Side-chain changes in a minibinder for a DUF5615 domain-containing protein

The target was a DUF5615 domain-containing protein from Halobacteriales.

Target sequence: MERLSLLVDEHVPRVFTGALRSTGFDVTTAQERYGQESVDSSILDDCAETGTVVLTNDRDFVRMANERDHAGVVMYTDRRFRLDDPTNAAGALVEMNRYYSKDGMANTVEWLDNWR

Starting binder sequence: SEARPERVRELVDRLRELAKLKSKSEALEEVAKILEQVVSKEEAERYVEGLAKFVSPSEIVRAAKRTLVKLARDGDLPSSLQ

This is the structural model for those sequences.
Amino acid sequence: MERLSLLVDEHVPRVFTGALRSTGFDVTTAQERYGQESVDSSILDDCAETGTVVLTNDRDFVRMANERDHAGVVMYTDRRFRLDDPTNAAGALVEMNRYYSKDGMANTVEWLDNWR
Amino acid sequence: SEARPERVRELVDRLRELAKLKSKSEALEEVAKILEQVVSKEEAERYVEGLAKFVSPSEIVRAAKRTLVKLARDGDLPSSLQ
């Protein structure tokens, strides 16, 4: 099964993106792709075109996801996923990917906290 | 053999295609047909009744996907789907 393609925002620690890459996900950071002046709605639209899931702790992406087509938004709010246990967060995404293909993620908002 | 998550993923993909329907009533009917593959007809009717509160086919499909995935993770789907 193909791994999800992920765009991670600036709030995701490098150790977390490293864990995701080690698990086999195709990971791009928002800074790497768009720099620091990108607009969140443009990011979501661009990701929709490339089949890329947005991984974020910013609730504005959930609001925007309700208003437009997108390739998927995965929220995390648990500090343990971000700060304390990046391997556990990567494992949650692996489990989610067992149920959602790239196509299945289209217009889906999921919460990593529910996959622990 | 086929793992339960992989079968569920196929059904999620089918649900995704229903978001393109123009009619709420058609979306509810087609979602029911998919759910009947994994729960009893009576259970599928109850889930679809709960989905009728949503306004659009895309909202119905999003909720149906979450319902299906939750049922699979909770072990509420029949083992014949493994």

All structures and binding outcomes described here were computed, not measured.

In the first step, lysine in place of the binder's Ser58 tightened the predicted hold on the target. The serine, on the fourth helix, had made no steady contact, whereas the lysine formed a salt bridge with Asp69 in a target loop. Its length and positive charge probably brought into use a carboxylate that serine could not reach. The change was kept.

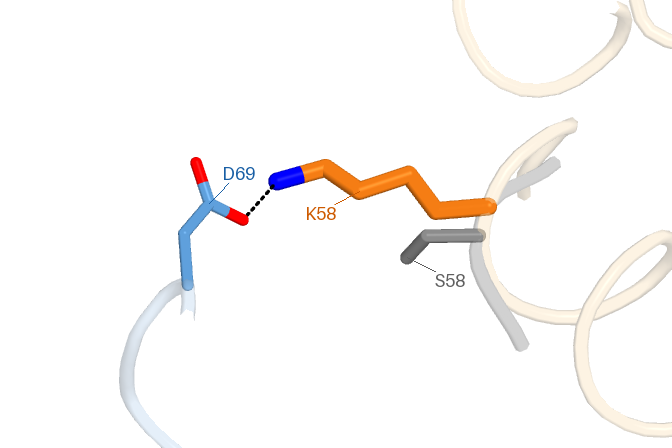
Lysine in place of binder Ser58 near target Asp69, with the old side chain gray, the new one orange and target residues blue. These views use one predicted model apiece and draw its polar contacts as dashes; the text goes by what most predictions agree on, which may be fewer bonds.

Computationally, a binder with arginine in place of Lys65 and alanine in place of Arg66 bound far less favorably than the best design so far. No reliable bound arrangement emerged. Lys65 had hydrogen-bonded to the target's Thr108 and the backbone of Gly104 and Ala106, while Arg66 had only grazed Tyr100, Val109 and Glu110. Arginine's broad, flat tip may not fit where lysine's compact amino group met three partners, but the two changes were not separated. Both were dropped.

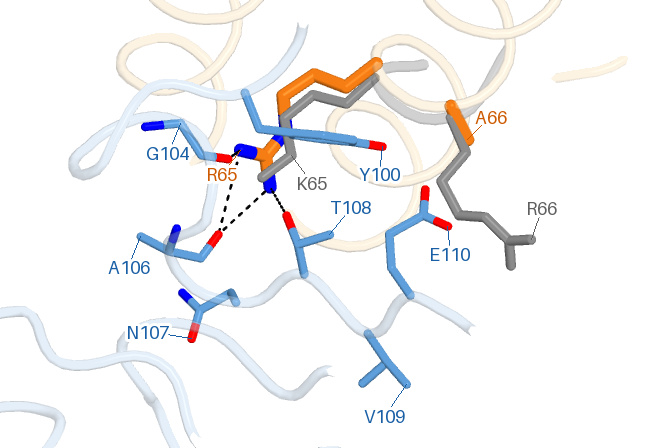
Arginine in place of binder Lys65 and alanine in place of Arg66, with target Tyr100, Gly104 and Ala106 through Glu110.

Glutamine in place of Arg62, on the binder's fourth helix, had essentially no effect on predicted binding. Both side chains merely brushed the target's Asn107, so there was apparently little to lose or gain. The binder's Arg66 came to rest against target Trp111, without evident benefit, and Arg62 stayed.

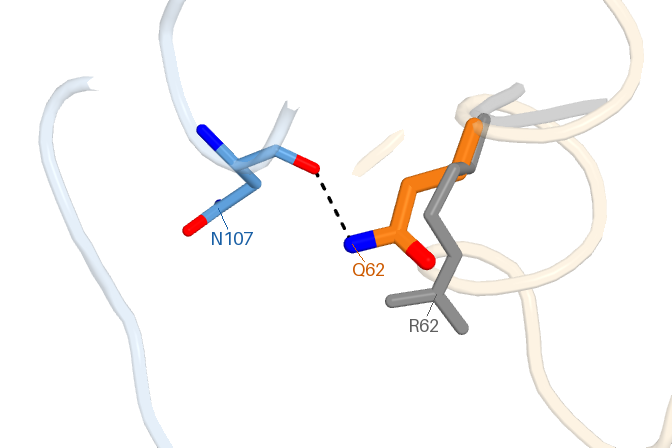
Glutamine in place of binder Arg62, with target Asn107.

Leucine in place of the binder's Ala72 was predicted to reduce affinity sharply relative to the best design so far. The alanine had lain against the target's Tyr99, but the leucine found no steady partner. On the binder's first helix, Asp13 also lost its hydrogen bond to target Gly104, and Arg16 its contact with target Ala106. These distant losses suggested that the space beside Tyr99 suited a methyl group and that extra bulk shifted the whole binder. Alanine was retained.

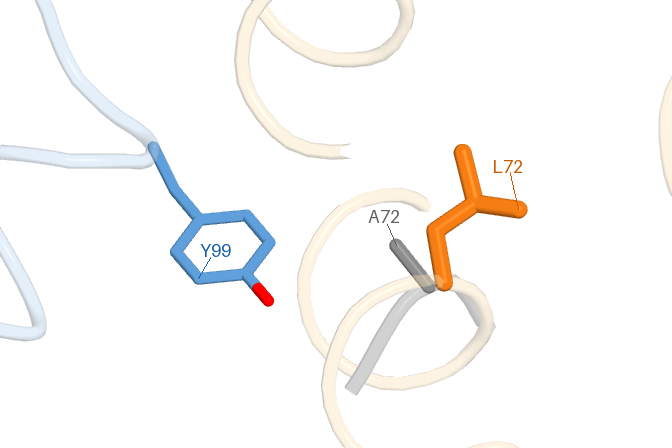
Leucine in place of binder Ala72, with target Tyr99.

With phenylalanine in place of the binder's Arg73, the modelled grip loosened. Arginine had lain against the target's Tyr99 and Trp115 while hydrogen-bonding to the backbone of Asn114. Phenylalanine kept both aromatic neighbors and touched Glu95, but could not supply that bond. Arginine probably served better because it combines a surface for packing against rings with a polar tip, and it remained.

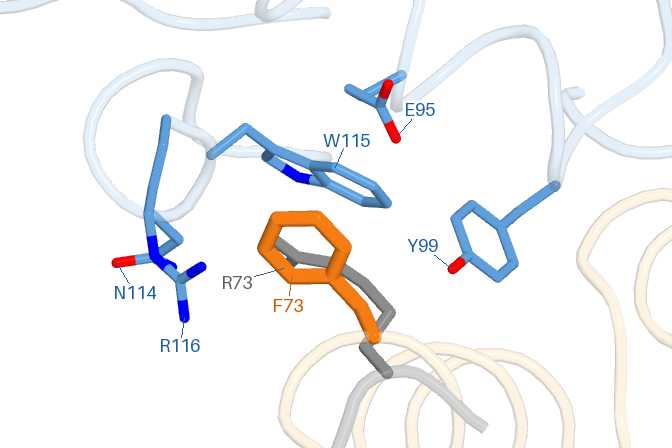
Phenylalanine in place of binder Arg73, with target Glu95, Tyr99, Asn114 and Trp115.

The binder carrying valine in place of Arg9 was computed to bind less well than the best design so far. From the first helix, arginine had stretched across the target's Met1, Tyr99, Tyr100 and Ser101. The short, branched valine reached only Tyr99. A new contact between binder Arg66 and target Trp111 apparently did not make up for the lost surface, and the change was discarded.

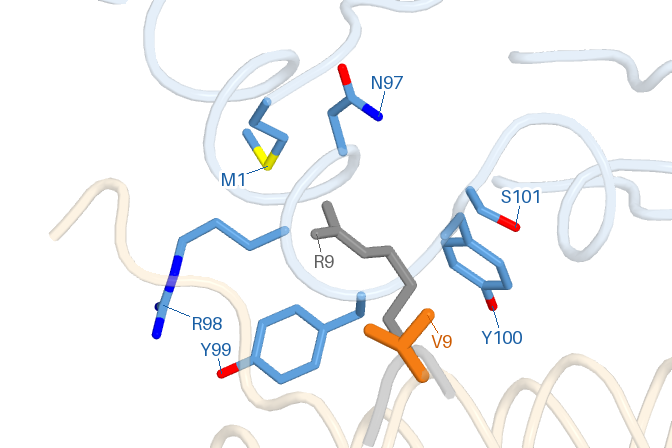
Valine in place of binder Arg9, with target Met1 and Asn97 through Ser101.

Asparagine in place of the binder's Asp13, together with tyrosine in place of Val69, was strongly unfavorable for predicted binding. The pair left no dependable model of the complex. Asp13 had hydrogen-bonded to the target's Ser101 and the backbone of Gly104, and Val69 had nestled against Tyr99, Tyr100 and Trp115. Losing the charge could have weakened the bonds, and adding a ring could have crowded the aromatic cluster, but this step could not apportion the effect. Neither change was kept.

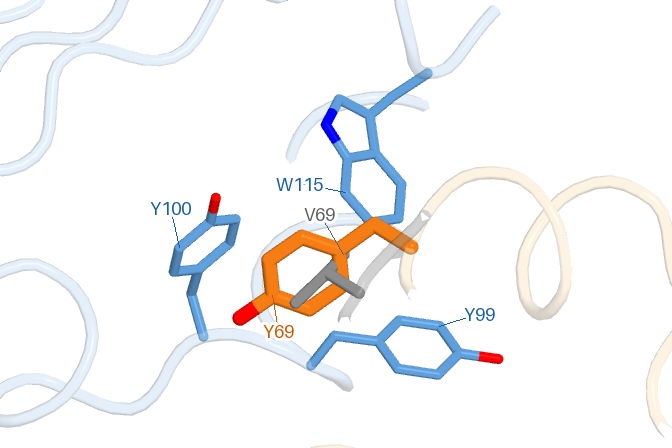
Tyrosine in place of binder Val69, with target Tyr99, Tyr100 and Trp115.

Glycine in place of the binder's Asp13, on its own, was expected to lower affinity. Both hydrogen bonds, to target Ser101 and Gly104, disappeared, and glycine made no lasting contact. A carboxylate is well suited to accepting bonds from a hydroxyl and a backbone amide, so this loss was the likely cause, although glycine may also have loosened the first helix. Aspartate stayed.

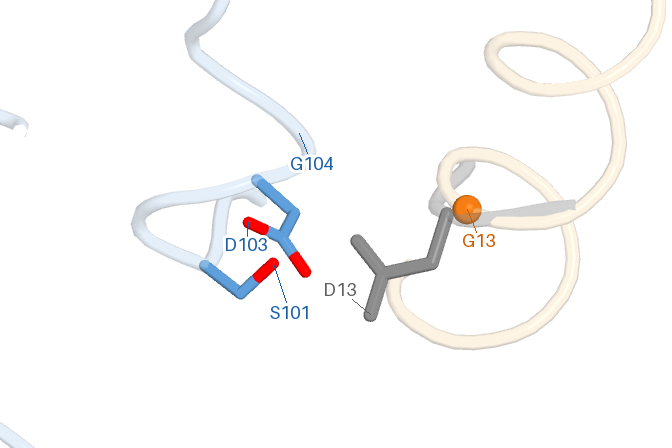
Glycine in place of binder Asp13, with target Ser101, Asp103 and Gly104.

With arginine in place of Pro5, early in the binder's first helix, the predicted hold weakened. Like proline, arginine lay against the target's Arg98 and Tyr99, and it added a salt bridge to Glu95. It also brought its positive charge close to that of Arg98. Repulsion, perhaps with the cost of ordering a long side chain, seemed to outweigh the new bridge, and proline was retained.

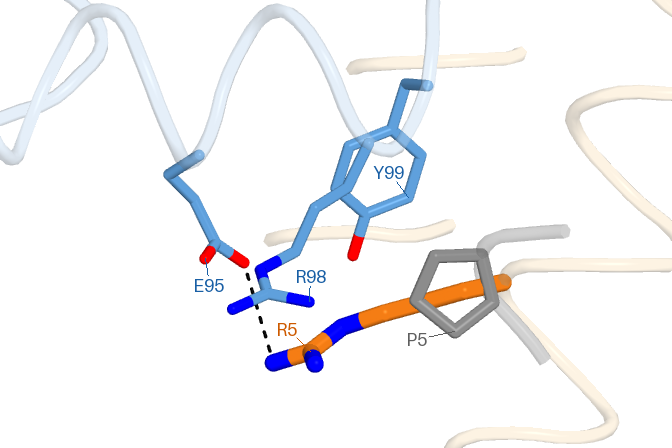
Arginine in place of binder Pro5, with target Glu95, Arg98 and Tyr99.

In the calculations, tyrosine in place of the binder's Arg9 gave much poorer binding than the best design so far. Arginine's contacts with the target's Met1 and Tyr99 through Ser101 gave way to a complex too uncertain to interpret. Since both small valine and large tyrosine had fallen short, the position probably needed arginine's flexible reach or polar tip more than bulk alone. Arg9 stayed.

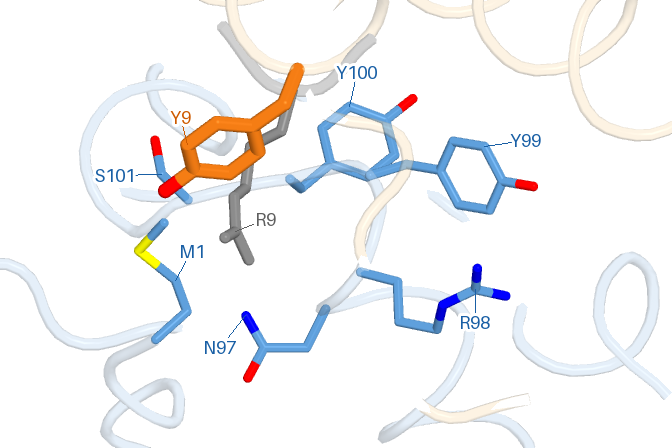
Tyrosine in place of binder Arg9, with target Met1 and Asn97 through Ser101.

Alanines in place of both Glu6 and Arg16, on the binder's first helix, were favorable for predicted binding. Glu6 had only skimmed the target's Arg98, and Ala6 had no steady partner. Arg16 had hydrogen-bonded to the backbone of target Asp103 and rested against Asp103 and Ala106, whereas Ala16 just grazed Asp103 and Gly104. The contacts did not explain the gain. Alanine's preference for helices may have helped, but neither change could be credited alone. Both were carried forward.

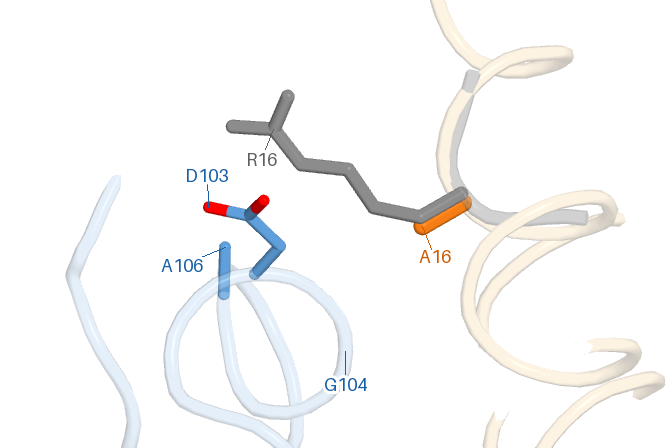
Alanine in place of binder Arg16, with target Asp103, Gly104 and Ala106.

Tyrosine in place of the binder's Val69, this time alone, was predicted to cut affinity severely compared with the best design so far. Again no trustworthy complex formed, so the tyrosine could be disruptive without any change at Asp13. Valine had fitted against the target's Tyr99, Tyr100 and Trp115, which probably left no room for another ring. Valine was kept.

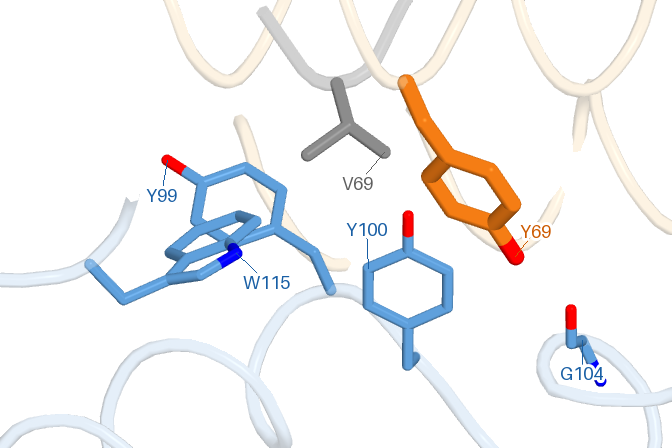
Tyrosine in place of binder Val69, with target Tyr99, Tyr100, Gly104 and Trp115.

With glutamine in place of Arg66, on the binder's fourth helix, the modelled hold grew firmer. Arginine had made only glancing contact with the target's Tyr100, Val109, Glu110 and Trp111. Glutamine formed a hydrogen bond to the backbone of Val109, in a target strand. Its amide can both donate and accept such bonds, and one well-placed bond apparently counted for more than several loose contacts. The change was adopted, although binder Arg9 lost its packing against target Arg98.

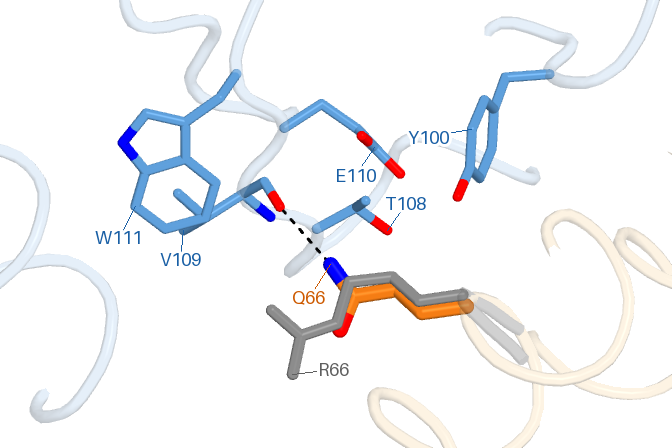
Glutamine in place of binder Arg66, with target Tyr100 and Thr108 through Trp111.

Computationally, glutamine in place of the binder's Arg62, tried again, bound more favorably than the best design so far. Arginine had by then been hydrogen-bonding to the target's Asn66. Glutamine instead settled against Thr108 and bonded to the backbone of Val109, joining binder Gln66 one helical turn away. The same change had earlier been neutral, so its value evidently depended on the intervening changes, most plausibly the neighboring glutamine. It was carried forward.

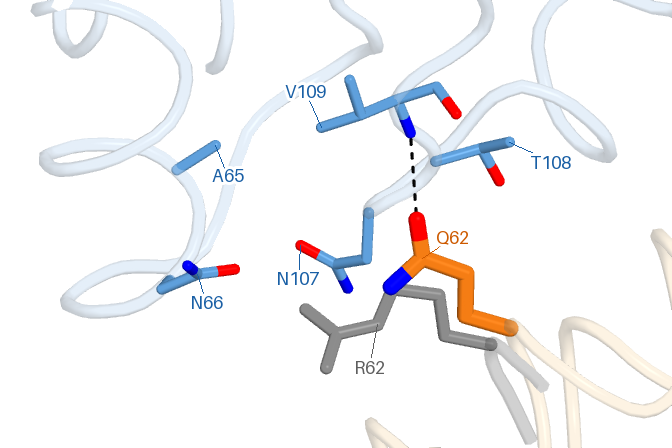
Glutamine in place of binder Arg62, with target Ala65, Asn66 and Asn107 through Val109.

Alanine in place of Glu2, at the start of the binder's first helix, made no appreciable difference to predicted binding. Glutamate had been at the fringe of the target's Arg98, and alanine made no steady contact. The opposite charges had probably been too loosely paired to matter, and Glu2 stayed.

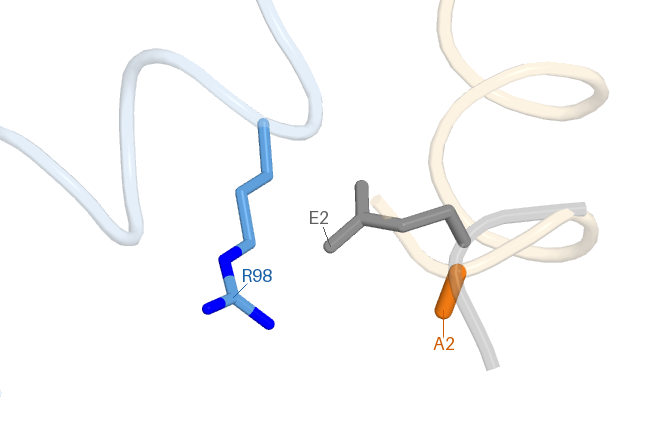
Alanine in place of binder Glu2, with target Arg98.

Alanine in place of the binder's Pro5 was predicted to preserve affinity. It lay against the target's Arg98 and Tyr99 as proline had, and the backbone of binder Ser1 gained a hydrogen bond to Arg98. Taken with the earlier arginine result, this suggested that a small, uncharged side chain sufficed here. With no clear gain, the change was not adopted.

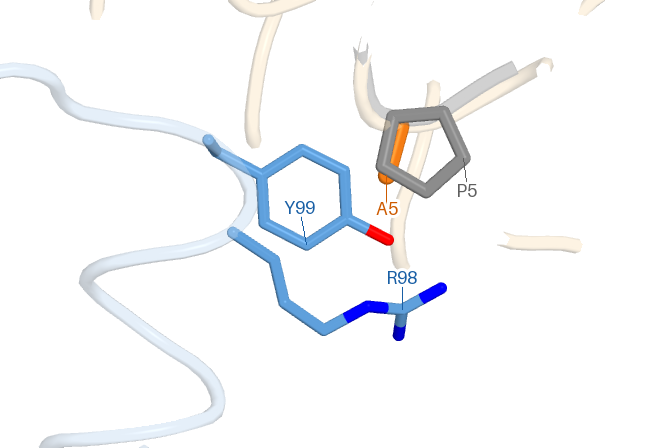
Alanine in place of binder Pro5, with target Arg98 and Tyr99.

With alanine in place of the binder's Pro5 and arginine in place of Glu29, the computed hold was about the same. Ala5 again met the target's Arg98 and Tyr99, and binder Ser1 again bonded to Arg98. Position 29, on the binder's second helix, had no steady target contact with either charge, which probably explained why the reversal added nothing. Neither change was kept.

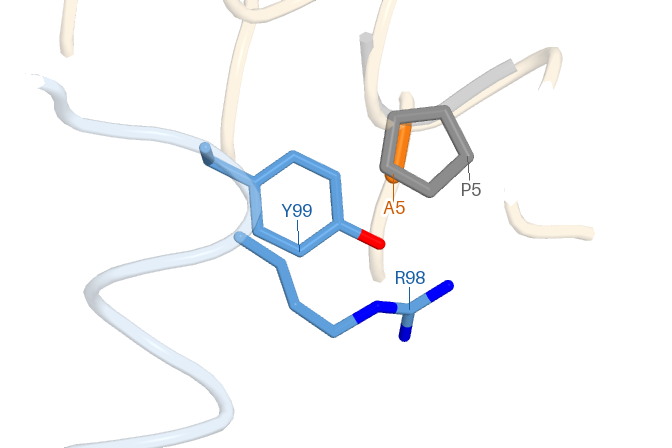
Alanine in place of binder Pro5, with target Arg98 and Tyr99.

The binder carrying tyrosine in place of Ala16 was modelled as binding less favorably than the best design so far. Where alanine had brushed the target's Asp103 and Gly104, the ring pressed against Asp103 and Ala106. However, binder Glu17 came near the like charge of Asp103, and binder Lys58 and Gln62 lost their bonds to the backbone of target Arg68 and Val109, respectively. The added bulk appeared to buy local contact at the expense of fit elsewhere, and alanine stayed.

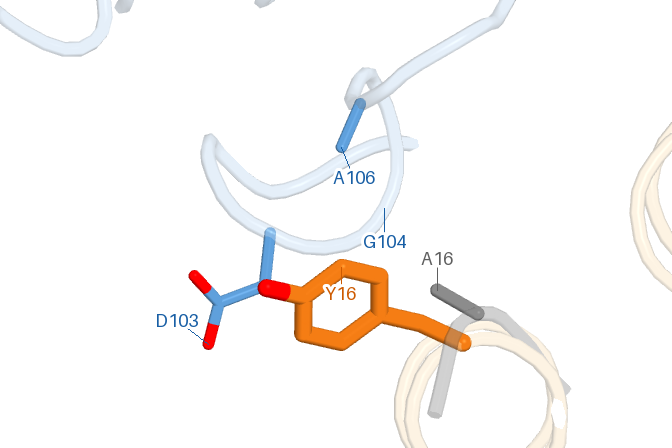
Tyrosine in place of binder Ala16, with target Asp103, Gly104 and Ala106.

The best design overall carried alanines in place of Glu6 and Arg16, lysine in place of Ser58, and glutamines in place of Arg62 and Arg66. It was predicted to bind far better than the starting design, with a confidently modelled interface.

Final binder sequence: SEARPARVRELVDRLAELAKLKSKSEALEEVAKILEQVVSKEEAERYVEGLAKFVSPKEIVQAAKQTLVKLARDGDLPSSLQ

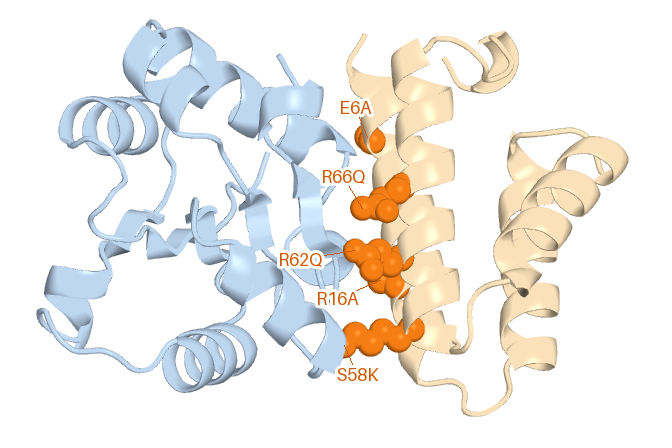
The whole final complex, with the target pale blue, the binder pale orange and the side chains that differ from the start as orange spheres.

The predictions favored a close fit to the target's Tyr99, Tyr100 and Trp115, supplied by compact, nonpolar binder residues: proline or alanine at 5, valines at 8, 12 and 69, and alanine at 72. Arginines at 9 and 73 flanked these, each combining packing with a hydrogen bond to the target's backbone. Positions 8 and 12 were never varied, so their role was inferred from contacts alone.

Around this core, the predictions favored polar groups matched to the target's loops and strand: binder Asp13 for Ser101 and Gly104, Lys65 for Gly104, Ala106 and Thr108, Lys58 for Asp69, and Gln62 and Gln66 for the backbone of Val109. They disfavored leucine at binder position 72, aromatic rings at 9, 16, 69 and 73, shortened side chains at 9 and 13, and a positive charge at 5, beside the target's Arg98.